Mutations in a minibinder against Holliday junction resolvase

The target is a Holliday junction resolvase from Bacillota.

Target sequence: MVEFTIHGELPNLNEIIAVSKKHWSSYSRMKKTYTHLVKLHARNLPKIEQADFEITWYCKDRRQDKDNVIAGQKFIFDGLVDAGVLINDGWSQIGDIKHTFEVDKKNPRVEVRIEEVS

Starting binder sequence: MSEEEKKRVREQAEESKEFLRKLIREIEEALEEEDDPLAYNLYGLALSLLVFLEENDDVNPEEMRWIRRTRRQTKRDFEAFKKAMKAKRAQ

The predicted pose of the binder on its target:
Amino acid sequence: MVEFTIHGELPNLNEIIAVSKKHWSSYSRMKKTYTHLVKLHARNLPKIEQADFEITWYCKDRRQDKDNVIAGQKFIFDGLVDAGVLINDGWSQIGDIKHTFEVDKKNPRVEVRIEEVS
Amino acid sequence: MSEEEKKRVREQAEESKEFLRKLIREIEEALEEEDDPLAYNLYGLALSLLVFLEENDDVNPEEMRWIRRTRRQTKRDFEAFKKAMKAKRAQ
Repeated sequence: MVEFTIHGELPNLNEIIAVSKKHWSSYSRMKKTYTHLVKLHARNLPKIEQADFEITWYCKDRRQDKDNVIAGQKFIFDGLVDAGVLINDGWSQIGDIKHTFEVDKKNPRVEVRIEEVS
Repeated sequence: MSEEEKKRVREQAEESKEFLRKLIREIEEALEEEDDPLAYNLYGLALSLLVFLEENDDVNPEEMRWIRRTRRQTKRDFEAFKKAMKAKRAQ
């Protein structure tokens, strides 16, 4: 079992859409930078063949719907693949994904727990 | 710690600082382009990266002072940016 925490909030679905609508290259730029942030958090993790994931979203308030919030998981998996922790983000590598939600106004963050499937 | 591990740690720290510098330039570029949705998200990322850097024990005290000062300034800039965005929407 390995874990890491990303301080702050990842882009939600509404933010991804807003960036995508403004300029053709803006989503690619945002995706690359958020993917790189996750890669930094994952750079010392072991290689994992298949895993279950538990992602705990500590939101600063309740204004964003949960389905909008979890869109940010895209950057988590992209970053894990880019770091070489996962070979791919397909059905063979990603098992169950559990999302848990909390509010923490002073310390919003995303906690990622990875449980290797043996 | 072996000399090879020390080299790896130094290289990782330099990579993270270079990413921060690139990100600051990306924010400036997005602001010049008036790409407010991109700038909003890059500010958020920059603050997250600054916390990551602040939590690393490998930086020397001078670099740590710079990181903390940069985080405070970036936070102020982001708050000012959000206020400007809100004012635009109210027009």

All structures and effects on binding described here are computed predictions, not measurements.

1. P37->V, made in the starting design, is predicted to be harmless. In binder helix 2, proline rests against target A18, V19 and K22, while valine trades K22 for target E15. Either small nonpolar side chain seems to fit, and the starting design remains the template for the next mutant.

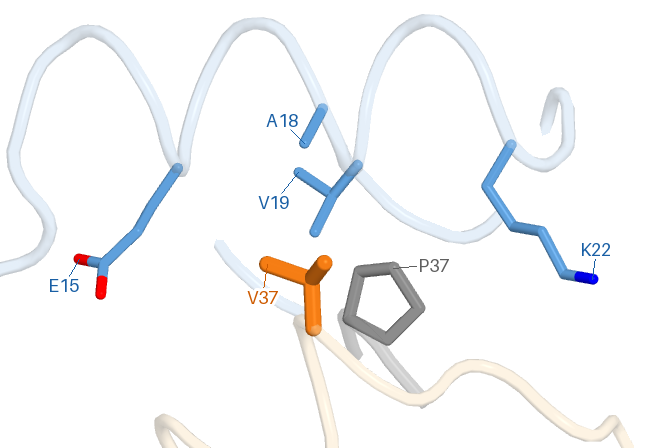
P37->V beside target E15, A18, V19 and K22, with the old side chain gray, the new one orange and target residues blue. Each close-up shows one of several predicted models, with close polar atoms joined by dashes; only those that persist from model to model count as bonds in the text.

2. N41->Q with E55->A is predicted to boost binding. In helix 2, Q41 keeps asparagine's contact with target M30 and backbone hydrogen bond to target Y34, adds a further bond to Y34, and reaches target P11 and E15. Position 55 has no lasting contact either way, so the longer amide is the likelier cause, though neither mutation is tested alone. Both enter the template.

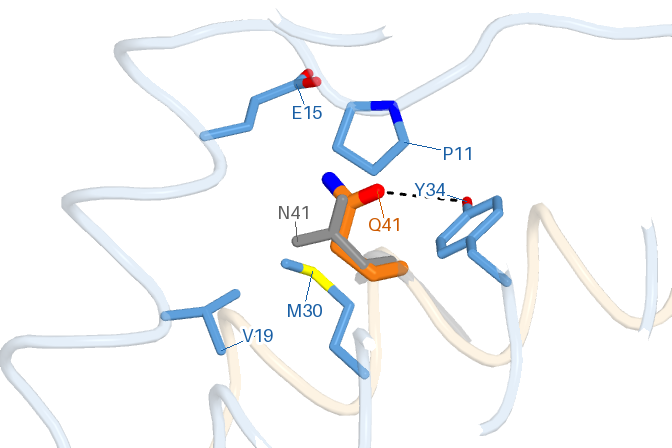
N41->Q among target P11, E15, V19, M30 and Y34.

3. With S16->K and L42->I, predicted affinity is lower. S16 in helix 1 grazes target L40, whereas lysine finds no steady partner. In helix 2, isoleucine loses leucine's contact with target T33, as does binder F19. Branching near the backbone may fit poorly at 42, but either mutation could be responsible. Neither is kept.

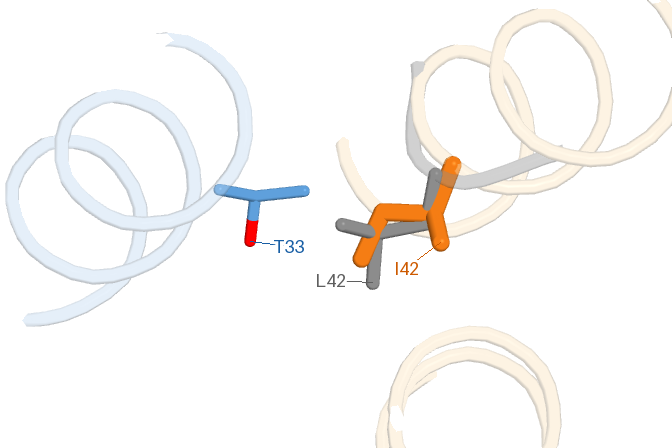
L42->I beside target T33.

4. L45->A is predicted to be helpful. Leucine in helix 2 lies against target T33, Y34 and L37; alanine touches only Y34, with a backbone hydrogen bond to it. Binder S48 now meets target L37 and binder S16 bonds to target R43, although binder E29 loses its salt bridge and Q41 its added bond to Y34. The smaller side chain may let the helices settle more comfortably. This mutant becomes the template.

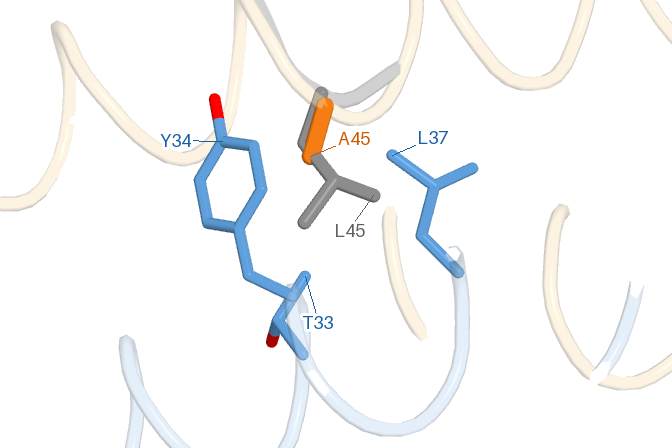
L45->A facing target T33, Y34 and L37.

5. S16->D with V51->R leaves computed binding about level. Aspartate turns serine's hydrogen bond with target R43 into a salt bridge and touches target L40. In helix 2, arginine retains valine's contact with target H7 and bonds to target N107. Binder Q12 loses its bond to target N44, perhaps offsetting these gains. The template stands.

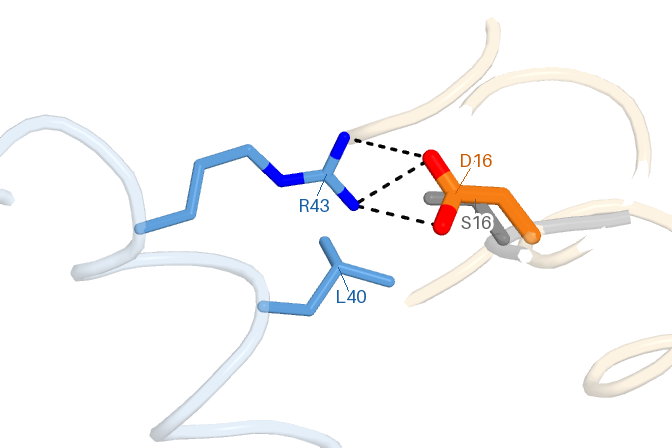
S16->D near target L40 and R43.

6. The mutant carrying E63->D and R71->L is predicted to bind worse and is dropped. Both positions lie in helix 3, without steady target contact before or after, and binder E29 even regains its salt bridge to target R29. The contacts do not explain the decline.

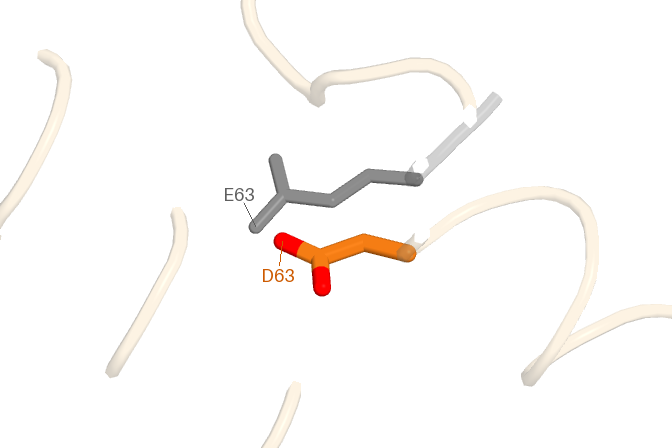
E63->D, with no target residue close enough to draw.

7. V51->R with F52->G makes little difference to predicted affinity. Position 51 stays against target H7. Glycine gives up the phenyl ring that covers target L40, H41 and R43 from helix 2, and only brushes H7. Binder E15 picks up target L40 and a salt bridge to R43, which may compensate. Neither mutation is adopted.

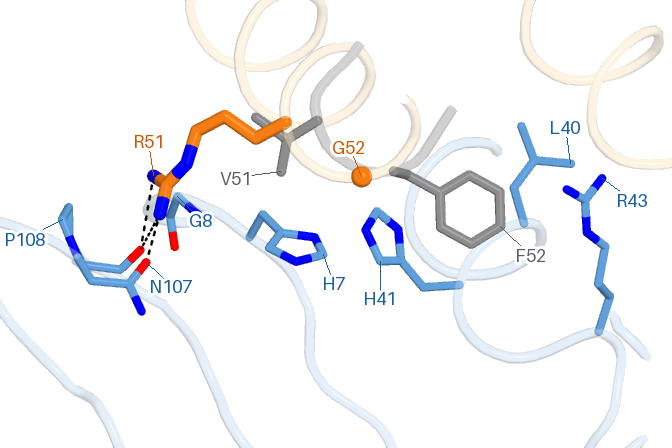
F52->G and V51->R with target H7, G8, L40, H41, R43, N107 and P108.

8. V51->R alone is predicted to be harmless. Arginine again preserves the contact with target H7 and bonds to target N107, while binder E29 pairs with target R29. Such polar links may barely repay the cost of shedding water. The template keeps valine.

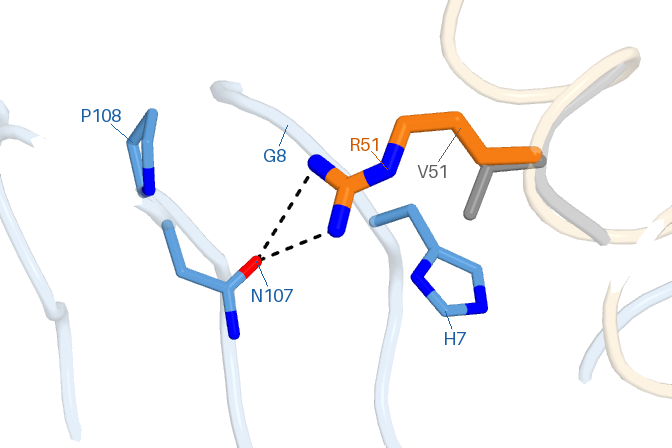
V51->R near target H7, G8, N107 and P108.

9. After F19->M and E29->D, both in helix 1, computed binding is much the same. Methionine covers target T33, H36, L37 and L40 just as phenylalanine does, suggesting that a flexible hydrophobic chain can replace the ring. Either acid at 29 only skims target R29. The template is unchanged.

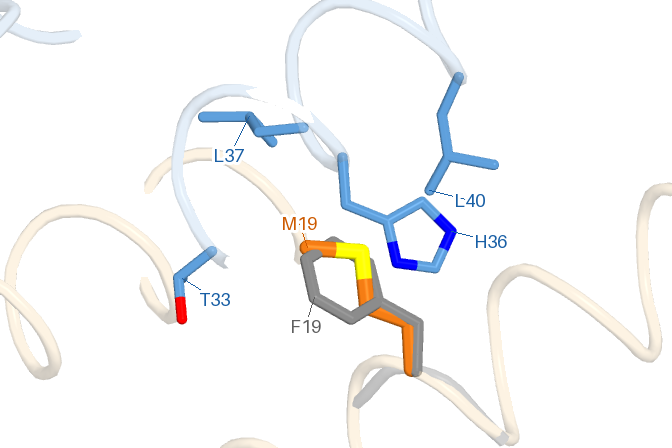
F19->M against target T33, H36, L37 and L40.

10. S2->T has no appreciable effect on predicted binding and is not retained. Neither small hydroxyl side chain engages the target from this loop at the binder's N terminus.

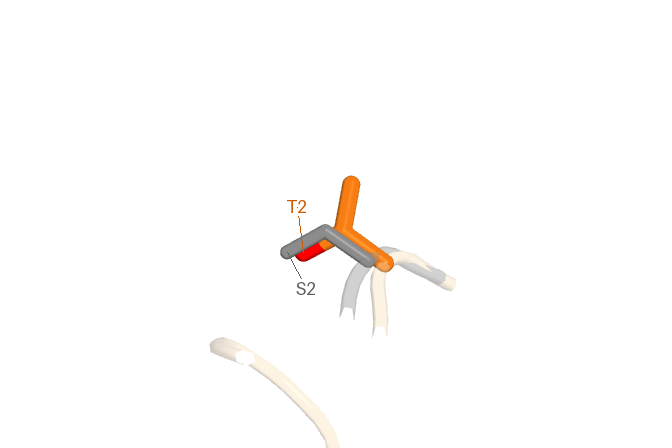
S2->T, with no target residue within drawing range.

11. F52->S with R76->K is predicted to bind about as well as the template, which stays. Serine exchanges the ring's packing against target L40, H41 and R43 for a hydrogen bond to H41, and binder E15 forms a salt bridge with target R43. These polar contacts may make up for the ring. Position 76 in helix 3 stays off the interface.

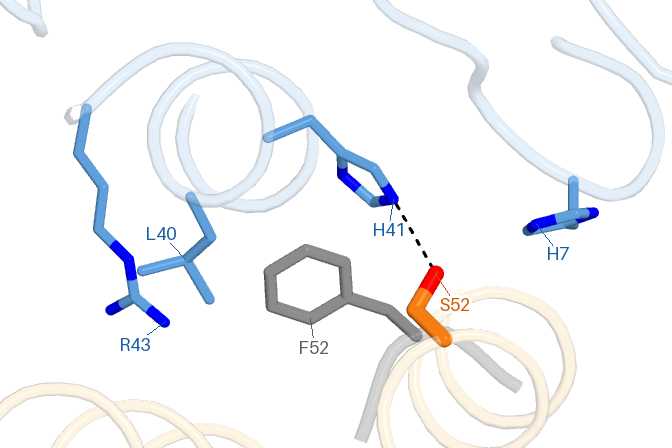
F52->S beside target H7, L40, H41 and R43.

12. Predicted affinity holds steady with K7->A. This helix 1 position has no lasting target partner as lysine or alanine, so its charge appears dispensable for the interface. The template keeps lysine.

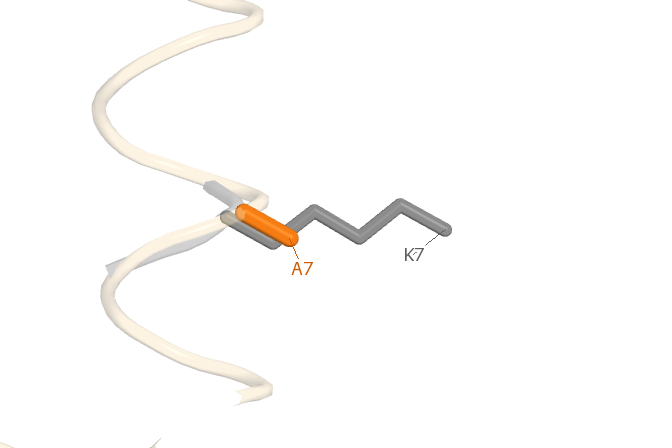
K7->A, with no target residue near enough to show.

13. L42->P is predicted to diminish binding greatly and is rejected. Proline loses leucine's contact with target T33, and the damage spreads: binder L23 also leaves T33, binder E33 loses its salt bridge to target R29, and binder D35 no longer rests on target K22. Proline lacks the backbone NH that a helix uses for hydrogen bonding, so it probably distorts helix 2.

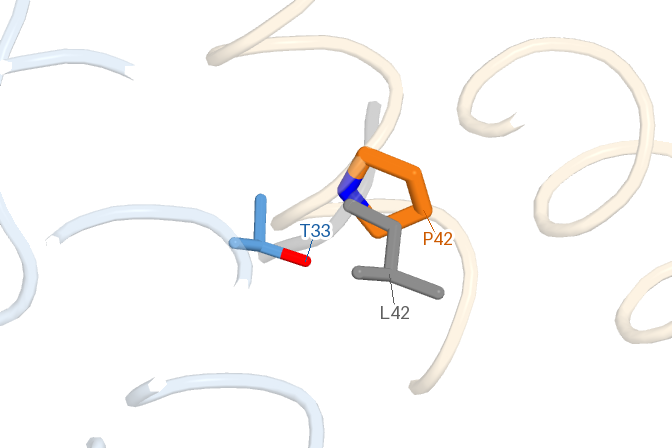
L42->P beside target T33.

14. D35->N with F52->Y is predicted to be neutral. In the loop before helix 2, asparagine preserves aspartate's contact with target K22 and hydrogen bond to target S26, so the charge seems unnecessary. Tyrosine stays against target H41 and replaces the ring's other packing with hydrogen bonds to target R43 and the backbone of L40. Neither is carried forward.

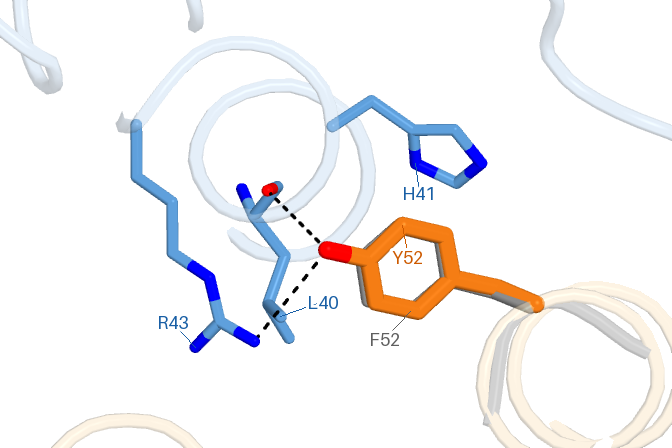
F52->Y with target L40, H41 and R43.

15. With R76->K alone, computed binding hardly moves. The swap conserves a positive charge at a helix 3 site where neither residue engages the target. Arginine stays in the template.

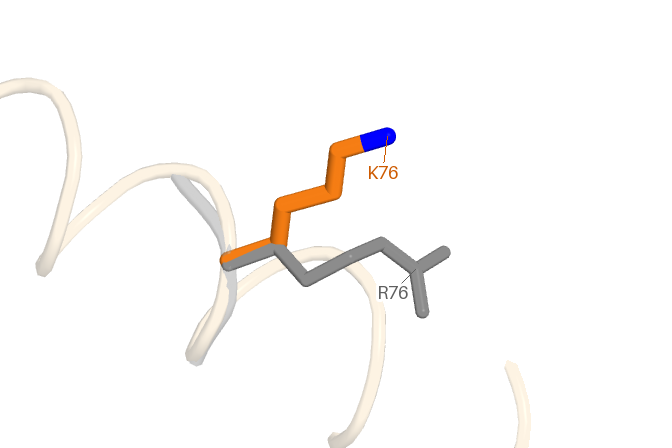
R76->K, with no target residue close enough to appear.

16. D35->S and N56->A together are predicted to be harmless. Serine only grazes target K22 and S26, giving up aspartate's packing and hydrogen bond, and alanine loses asparagine's faint contact with target R43. These loop contacts appear to contribute little. The template stays as it is.

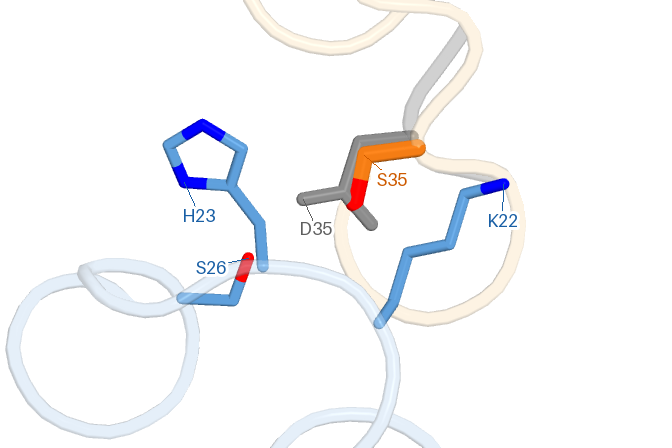
D35->S near target K22, H23 and S26.

17. S16->D alone leaves predicted affinity essentially unchanged. Serine's hydrogen bond to target R43 again becomes a salt bridge, with added contact to target L40. However, binder Q12 loses its bond to target N44 and binder F52 slips off R43, so the change may merely redistribute contacts. Serine is retained.

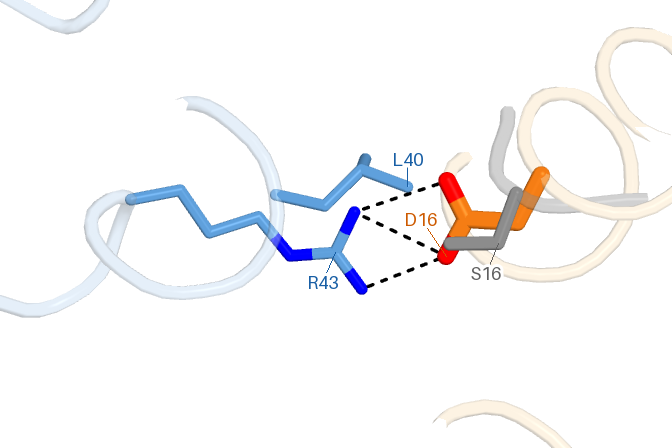
S16->D beside target L40 and R43.

18. Computed binding goes down with F19->L and L38->Q. Leucine at 19 holds target H36 but loses T33, L37 and L40. In helix 2, glutamine holds target S26 but loses R29 and M30. Binder S16, E33 and L42 also lose contacts. Reduced hydrophobic coverage is a plausible cause, though the mutations' effects cannot be separated. Both are discarded.

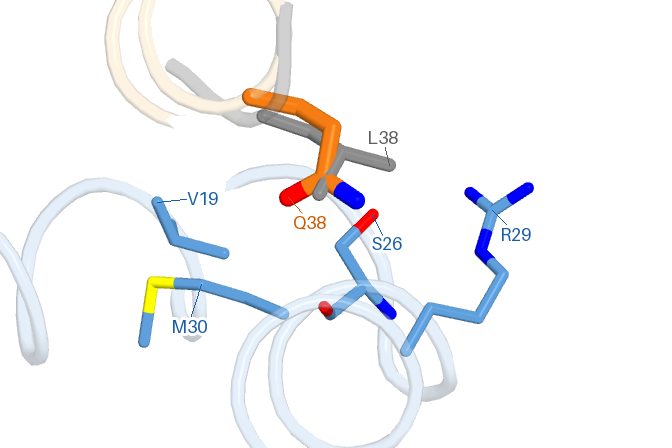
L38->Q among target V19, S26, R29 and M30.

The best design is mutant 4, which carries N41->Q, L45->A and E55->A. It is predicted to bind far better than the starting design, and its interface is modelled with confidence.

Final binder sequence: MSEEEKKRVREQAEESKEFLRKLIREIEEALEEEDDPLAYQLYGAALSLLVFLEANDDVNPEEMRWIRRTRRQTKRDFEAFKKAMKAKRAQ

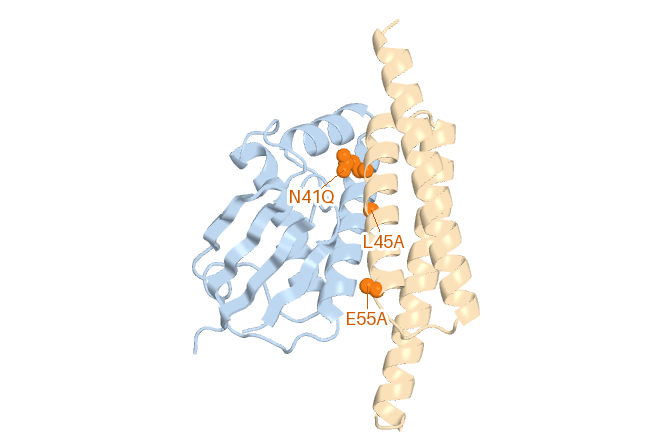
The final complex, with the target pale blue, the binder pale orange and the side chains changed by N41->Q, L45->A and E55->A as orange spheres.

The predictions favor a binder that lays helices 1 and 2 along the target's helical surface from S26 to R43, with a close fit around target Y34. There they prefer alanine to leucine at binder position 45. They also appear to favor a long neutral amide at 41, where glutamine reaches target P11, E15 and M30, although that gain comes together with E55->A.

Hydrophobic side chains seem to carry the surrounding interface: phenylalanine or methionine at binder 19 across target T33, H36, L37 and L40, leucine at 38 against target R29 and M30, and leucine at 42 on target T33. Binder L23 and L49 add packing, and binder R8, Q12, E33 and S48 add polar links, but none of these is tested by mutation.

The edges are more permissive. Binder positions 35, 37, 51 and 52 accept the substitutions tried, and neither a salt bridge from 16 nor an extra hydrogen bond from 51 raises predicted affinity. The predictions argue most strongly against proline at 42. They also disfavor S16->K with L42->I and F19->L with L38->Q, both of which strip packing from target T33, and E63->D with R71->L, despite its lack of target contacts.